# Side-chain substitutions in a minibinder modelled against ribosome-binding factor A

The target is ribosome-binding factor A from Candidatus Colwellbacteria, or possibly one domain of it. Proteins of this family help the small ribosomal subunit mature.

Target sequence: MNHRELRMESLITEELGQLLVRDLDLEVGVLATISYVDVSSDLSRAEVGISVIPSDRSDEIMKVLVKEQGEFQHKLNRKLNIKPMPRIEFKYDSGLEHAANIERLLK

Starting binder sequence: QFEEIIKEVLEHYRRQVRQIREKFKKLLEKADEDDREELKEEYIERLKNQGKMYFLQFKKLLKEEKEAQ

This is the structural model for those sequences.
Amino acid sequence: MNHRELRMESLITEELGQLLVRDLDLEVGVLATISYVDVSSDLSRAEVGISVIPSDRSDEIMKVLVKEQGEFQHKLNRKLNIKPMPRIEFKYDSGLEHAANIERLLK
Amino acid sequence: QFEEIIKEVLEHYRRQVRQIREKFKKLLEKADEDDREELKEEYIERLKNQGKMYFLQFKKLLKEEKEAQ
């Protein structure tokens, strides 16, 4: 893992996280948070894992995020003003798959 | 309902901190000495960013609860 990937992941987590809280219009009691950002080694792509609370609203919220992905990309590009900027892709993160994988490794 | 939402948000936060910790544990195991300090700085920065995001979510929830009353 090179340090440029890690720094880019931190920048995206910080700025995109603020944009989601501010600009993603969700019903009262529904939250969407960034659980991880994974930047490709060539810095061209950024996978953004999204956790949804409550979890049974995940399909609905992910459709909204995917629909608005281009607008969030545009806002992110303007805030960071870094060339080249990774292209973001939202992915659902249930958390349960991650926990199960960790428990398997610990056996 | 508000208390249940808060509990769920806290559990998500704890899970994400654990995942960040595990990721950086593996990175530090592979790192040579020159890279270790930078990795520790990135770890701290990642934890700060995650905490800031959840703090903003908590502020939003509290504001929504006050307005509902």

The site includes the target's N-terminal helix, from about Leu6 to Val21, the strands carrying Leu31 to Val37 and Ser51 to Ile53, and a C-terminal helix around His98. The 69-residue binder meets it with two helices. The first runs past target Ile53, His98 and Glu9, while the second extends from target His3 to Val28.

All structures and changes in binding described here are computational predictions, not experimental observations. Each candidate is built on, and compared with, the best design so far, called the incumbent. Substitutions always refer to the binder.

## Lys23→Glu/Glu64→Leu

In the starting design, Lys23 forms a salt bridge with target Glu9, and Glu64 rests against target Val28. The candidate ranks far lower and is discarded. It has no reliable modelled placement on the target, so new contacts cannot be assigned. Replacing an attractive charge pair with two facing acids is a plausible cause, although the substitutions are not tested separately.

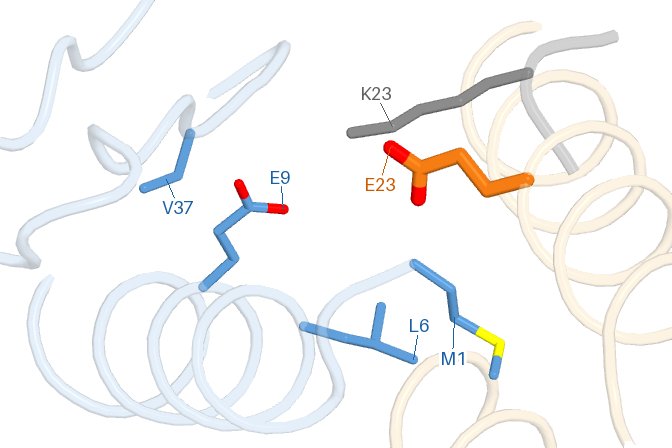
Lys23→Glu near target Met1, Leu6, Glu9 and Val37, with the old side chain gray, the new one orange and target residues blue, as in all close-ups. Dashes in these pictures mark polar contacts in a single prediction; a bond that most other predictions lack is treated as absent in the text.

## Gln57→Val

Gln57, on the second helix, lies against target Val21 and Thr33 and hydrogen-bonds to the backbone of target Ala32. This candidate comes out far ahead in the prediction and becomes the incumbent. Valine gives up the hydrogen bond and packs between target Val21 and Leu31, while binder Leu56 gains contact with target Gln18. A compact nonpolar group probably suits this hydrophobic patch better than an amide, which is costly to strip of water.

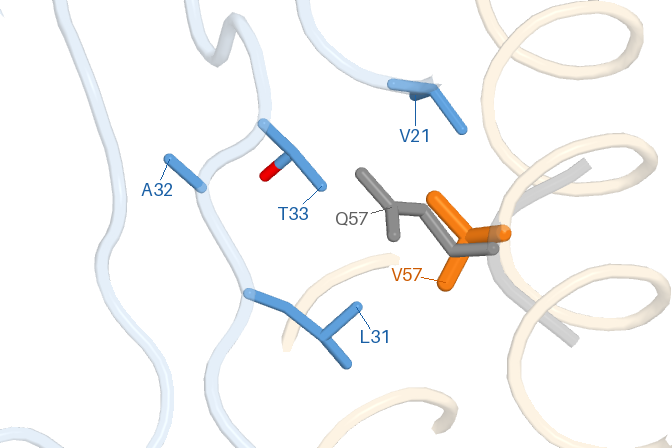
Gln57→Val with target Val21, Leu31, Ala32 and Thr33.

## Glu8→Asp/Gln19→Leu

Glu8 packs against target Ile53, and Gln19 touches target His98, hydrogen-bonding to it and to the backbone of target Gly95. The modelled interface deteriorates sharply, and the pair is dropped. The shorter aspartate only grazes Ile53, and leucine finds no lasting partner. Binder Arg15, Gln16 and Lys26 also lose contacts, suggesting a general loosening of the first helix that cannot be assigned to either substitution.

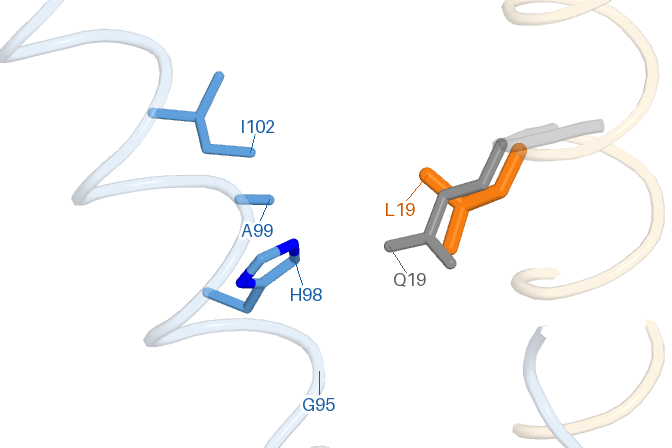
Gln19→Leu with target Gly95, His98, Ala99 and Ile102.

## Met53→His

Met53 sits between the target's helix and strand, touching Gly17, Thr33 and Ile34. The candidate ranks about level with the incumbent, which is retained. Histidine keeps this packing and adds a hydrogen bond to the target Ile34 backbone. Contacts elsewhere are both gained and lost, and the new bond may merely repay the cost of burying a polar ring.

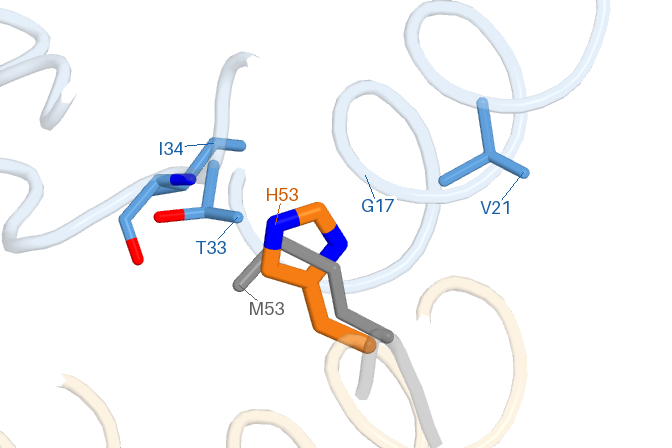
Met53→His with target Gly17, Val21, Thr33 and Ile34.

## Gln50→Ile

Gln50 hydrogen-bonds to the backbone of target Ile34. Its replacement is predicted to be harmful and is not kept. Isoleucine only brushes target Thr13, and binder Tyr54 loses its hydrogen bond to target Thr33. Although binder Gln16 shifts to bond with the strand's backbone, the result suggests that position 50 needs a polar group able to reach this strand.

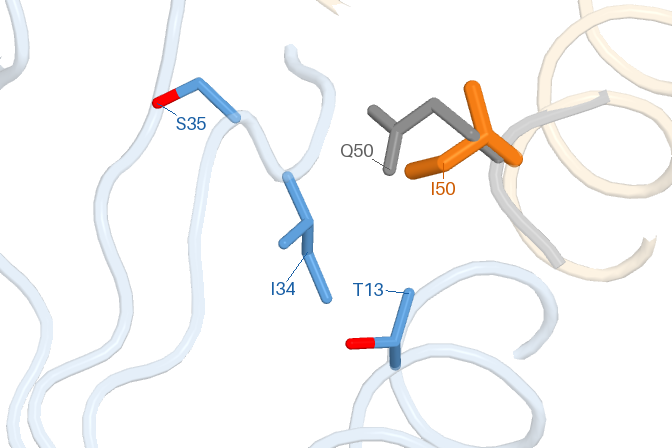
Gln50→Ile with target Thr13, Ile34 and Ser35.

## Leu39→Arg/Lys60→Glu

Leu39 lightly touches target Met1, His3 and Leu6, while Lys60 makes marginal contact with target Val21 and Leu24. The candidate falls far behind in the prediction and is rejected. No dependable binding arrangement emerges. Arginine may fit poorly among the largely nonpolar N-terminal side chains, or glutamate may be repelled by acidic residues near target Leu24, but the sparse original contacts do not explain so large a loss.

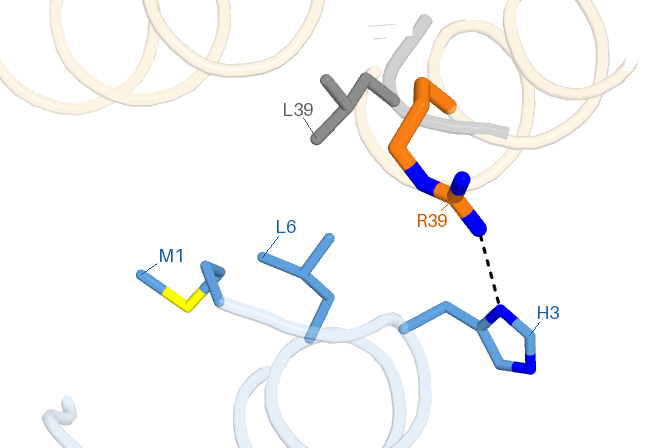
Leu39→Arg with target Met1, His3 and Leu6.

## Lys26→Leu/Glu38→Leu

Lys26 leans on target Leu106, and Glu38 both packs against and hydrogen-bonds to target His3. The pair is predicted to be harmless, without displacing the incumbent. Each leucine keeps the corresponding packing, but binder residues 35 and 38 no longer hydrogen-bond to His3. These peripheral positions seem to tolerate nonpolar side chains, though opposing effects could be cancelling.

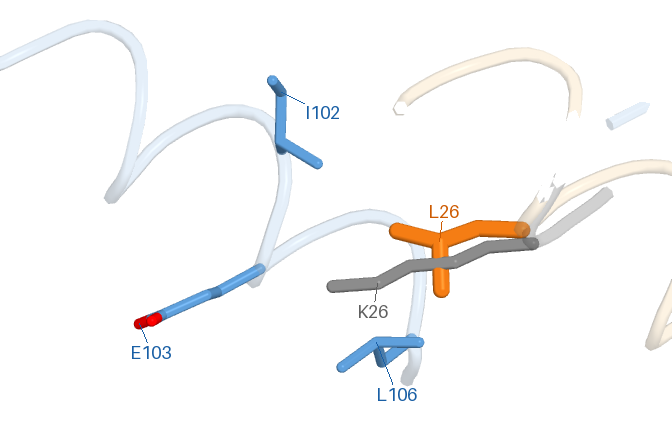
Lys26→Leu with target Ile102, Glu103 and Leu106.

## Ile5→Leu

Ile5, near the start of the first helix, scarcely reaches target Gly29. The ranking is essentially unchanged, so isoleucine stays. Leucine packs more fully against Gly29, but binder Arg15, Gln19 and Lys26 lose contacts farther along the helix. Covering a loop glycine probably offers too little to matter.

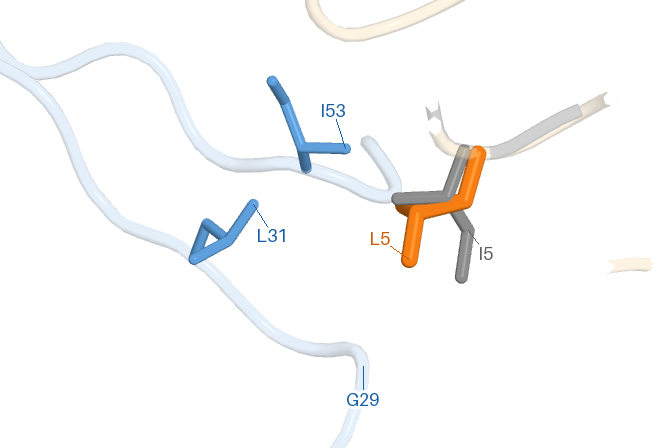
Ile5→Leu with target Gly29, Leu31 and Ile53.

## Glu42→Leu/Asn49→Ala

Glu42 packs on target Leu6 and Arg7 and hydrogen-bonds to target Ser10. Asn49 bonds to the backbone of that serine and touches target Glu14. The modelled interface improves, and this candidate becomes the incumbent, carrying Val57 with it.

Leu42 now covers target His3, Leu6 and Arg7, and Ala49 nestles against target Ser10, Thr13 and Glu14. Binder Glu38 gains a salt bridge with target Arg7, and binder Glu45 no longer sits close to the like charge of Glu14. Nonpolar, helix-favoring residues may let the two helices fit together better, but neither substitution can be credited alone.

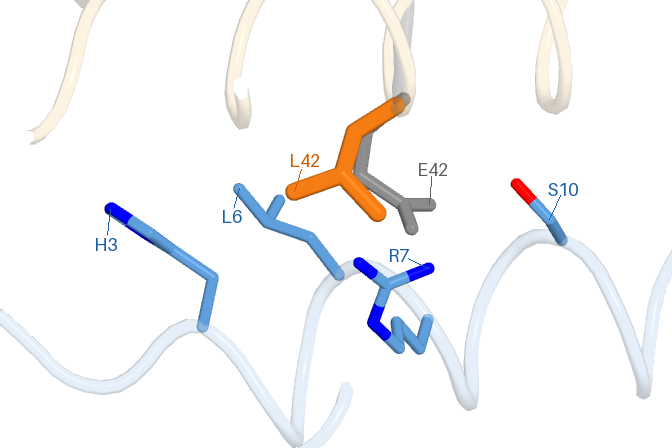
Glu42→Leu with target His3, Leu6, Arg7 and Ser10.

## Lys7→Glu/Gln50→Leu

Lys7 has no persistent contact with the target, whereas Gln50 still bonds to the target Ile34 backbone. The candidate scores below the incumbent and is set aside. Glu7 likewise stays clear of the target, and Leu50 only skims target Thr13. The lost backbone bond is the likelier cause, given the earlier result with isoleucine, though a contribution from the charge reversal is not excluded.

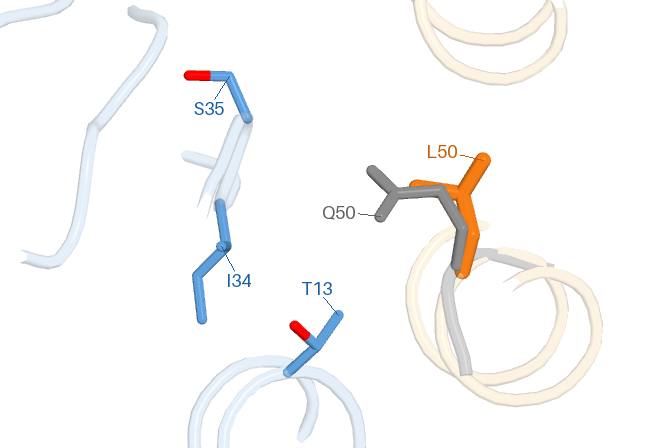
Gln50→Leu with target Thr13, Ile34 and Ser35.

## Gln16→Tyr/Gln19→Arg

Gln16 touches target Ser35 and hydrogen-bonds to target Ser51. Gln19 bonds to target His98 and packs against it and target Ile102. Together the substitutions rank lower, and neither is adopted. Tyrosine contacts target Ile34, Ser35 and Leu96, while arginine turns to form a salt bridge with target Asp93 and a hydrogen bond to the Ser35 backbone. The original hydrogen bonds disappear, as does binder Phe24's packing on target Leu6, so the larger residues may disturb the seating of the helix.

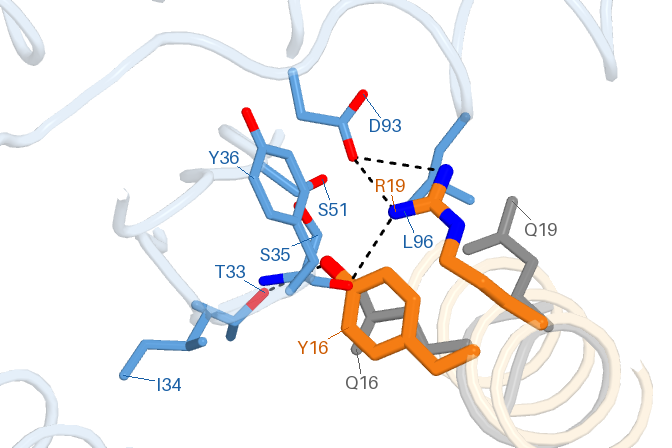
Gln16→Tyr/Gln19→Arg with target Thr33, Ile34, Ser35, Tyr36, Ser51, Asp93 and Leu96.

## Glu8→Met

Glu8 lies against target Ile53. The prediction is neutral toward methionine here, and the incumbent stands. The new side chain packs on the same isoleucine, suggesting that reach matters more than charge for this contact.

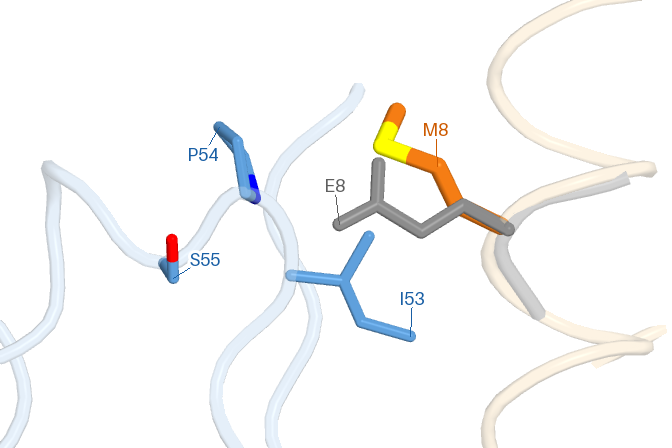
Glu8→Met with target Ile53, Pro54 and Ser55.

## Met53→His with Leu42 and Ala49 present

In the present incumbent, Met53 still contacts target Gly17, Thr33 and Ile34. The candidate scores about the same, and methionine is kept. Histidine again preserves the packing and bonds to the Ile34 backbone. Similar behavior in both backgrounds suggests that either side chain fills this space adequately.

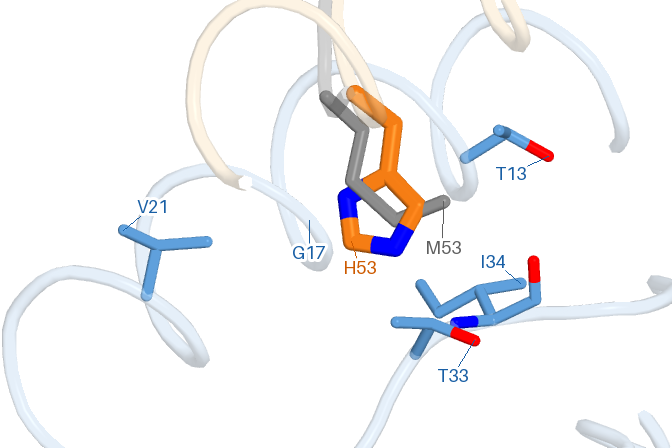
Met53→His with target Thr13, Gly17, Val21, Thr33 and Ile34.

## Gln16→Tyr

Gln16, which rests on target Ser35 and bonds to target Ser51, is here replaced alone. The candidate comes out behind in the prediction and is dropped. Tyrosine touches both serines and keeps a hydrogen bond to Ser51, and binder His12 gains another, so the contacts do not explain the decline. The rigid ring may simply be awkward here. It could also account for the loss seen when it is paired with Arg19.

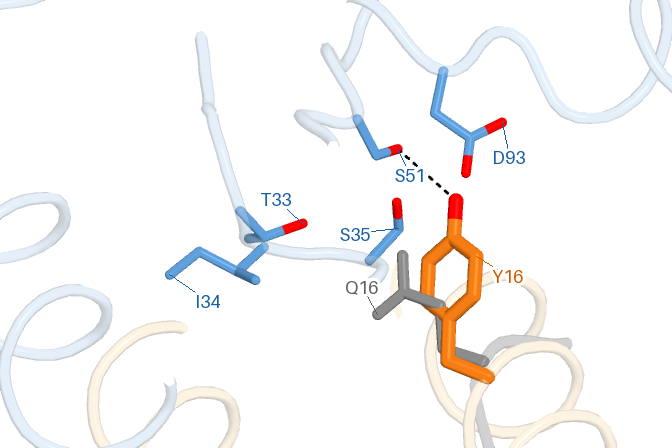
Gln16→Tyr with target Thr33, Ile34, Ser35, Ser51 and Asp93.

## Arg15→Phe

Arg15 makes only glancing contact with target Ser51 and Gly95. The substitution is predicted to be harmless but no advance, and it is not carried forward. Phenylalanine packs against target Gly95, Leu96 and Ala99. Why this added nonpolar contact brings no benefit is unclear.

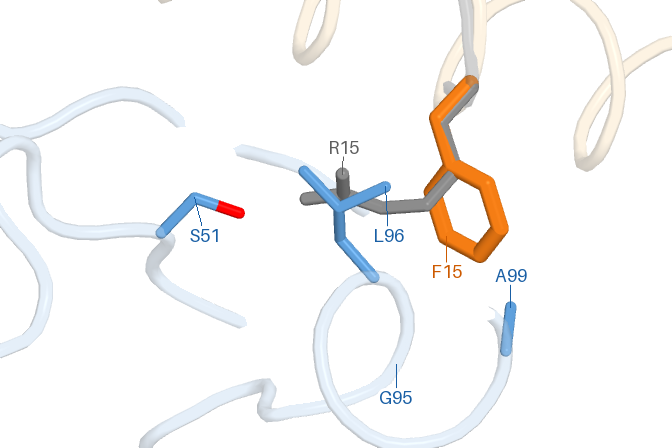
Arg15→Phe with target Ser51, Gly95, Leu96 and Ala99.

## Lys52→Arg

Lys52 lies against target Glu14 and forms a salt bridge with it. The candidate ranks alongside the incumbent, so lysine remains. Arginine reproduces both interactions, as expected if a long, positively charged side chain is sufficient.

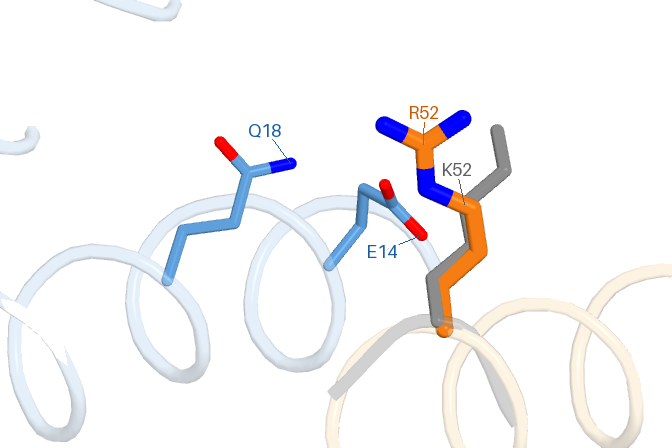
Lys52→Arg with target Glu14 and Gln18.

## Glu45→Met

Glu45 has only a faint contact with target Ser10. The modelled interface neither improves nor deteriorates appreciably, and the incumbent is unchanged. Methionine extends over target Arg7, Ser10 and Leu11, but ordering a flexible side chain may cost about as much as this packing returns.

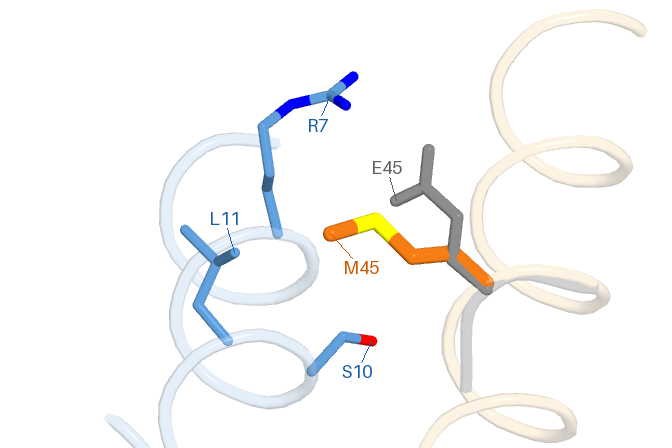
Glu45→Met with target Arg7, Ser10 and Leu11.

## Glu64→Asn

Glu64 touches target Val28 near the end of the second helix. The prediction shows no real difference, and glutamate is retained. Asparagine makes no sustained contact, so the Val28 interaction appears dispensable. This fits Lys23→Glu being the damaging part of the earlier pair, although leucine at position 64 is not tested alone.

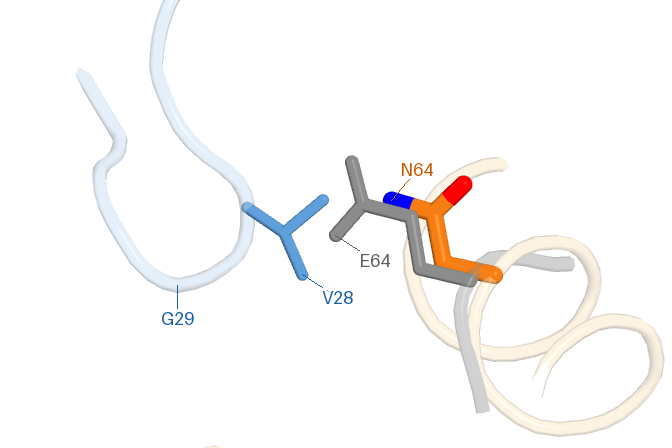
Glu64→Asn with target Val28 and Gly29.

## His12→Met/Gln19→Thr

His12 packs on target Ile53, while Gln19 engages target His98 and Ile102. The candidate finishes roughly even with the incumbent and does not replace it. Methionine spans target Ser51 and Ile53, whereas threonine has no stable partner. Either Gln19's contacts are dispensable or other changes compensate, so their loss need not explain the steep decline with Glu8→Asp/Gln19→Leu.

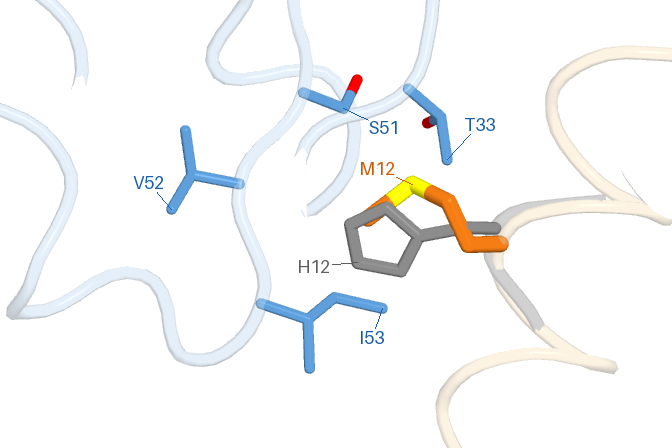
His12→Met with target Thr33, Ser51, Val52 and Ile53.

## The resulting design

The best design overall carries Glu42→Leu/Asn49→Ala/Gln57→Val, all on the second helix. It ranks far higher than the starting design, and its interface is predicted with confidence.

Final binder sequence: QFEEIIKEVLEHYRRQVRQIREKFKKLLEKADEDDREELKELYIERLKAQGKMYFLVFKKLLKEEKEAQ

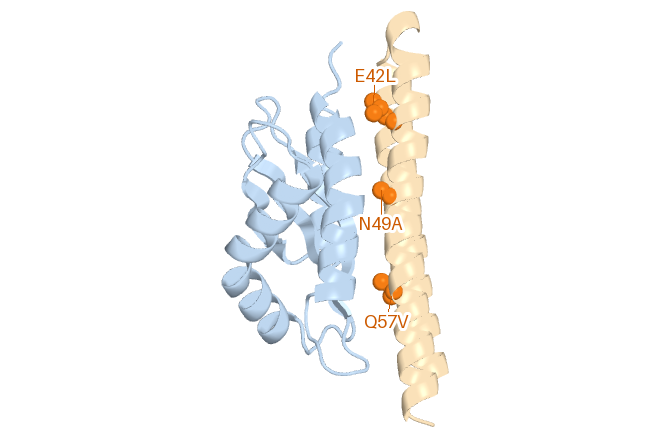
The final complex, with the target pale blue, the binder pale orange and side chains that differ from the start as orange spheres.

## What the target wants from a binder

The predictions favor a second helix that presents compact nonpolar side chains to the target's N-terminal helix and neighboring strand. The clearest case is valine at binder position 57, beside target Leu31. Leucine at 42, over target Leu6 and Arg7, and alanine at 49, against target Ser10 to Glu14, are favored as a pair. Methionine or histidine can cover target Gly17 from position 53.

Selected polar contacts appear worth keeping among this packing. Glutamine at binder position 50 reaches the target Ile34 backbone, and glutamine at 16 is preferred to tyrosine near target Ser35 and Ser51. Lysine or arginine at 52 complements target Glu14. Lysine at 23 pairs with target Glu9, although the evidence for its importance comes only from a double substitution.

The predictions argue against aliphatic residues at position 50, tyrosine at 16, and the combinations Lys23→Glu/Glu64→Leu, Glu8→Asp/Gln19→Leu and Leu39→Arg/Lys60→Glu. Extra nonpolar contact from binder positions 5, 15 or 45 brings no predicted gain. The modelled benefit comes from matching side chains to the hydrophobic patches along the second helix while preserving its hydrogen bond to the target's strand.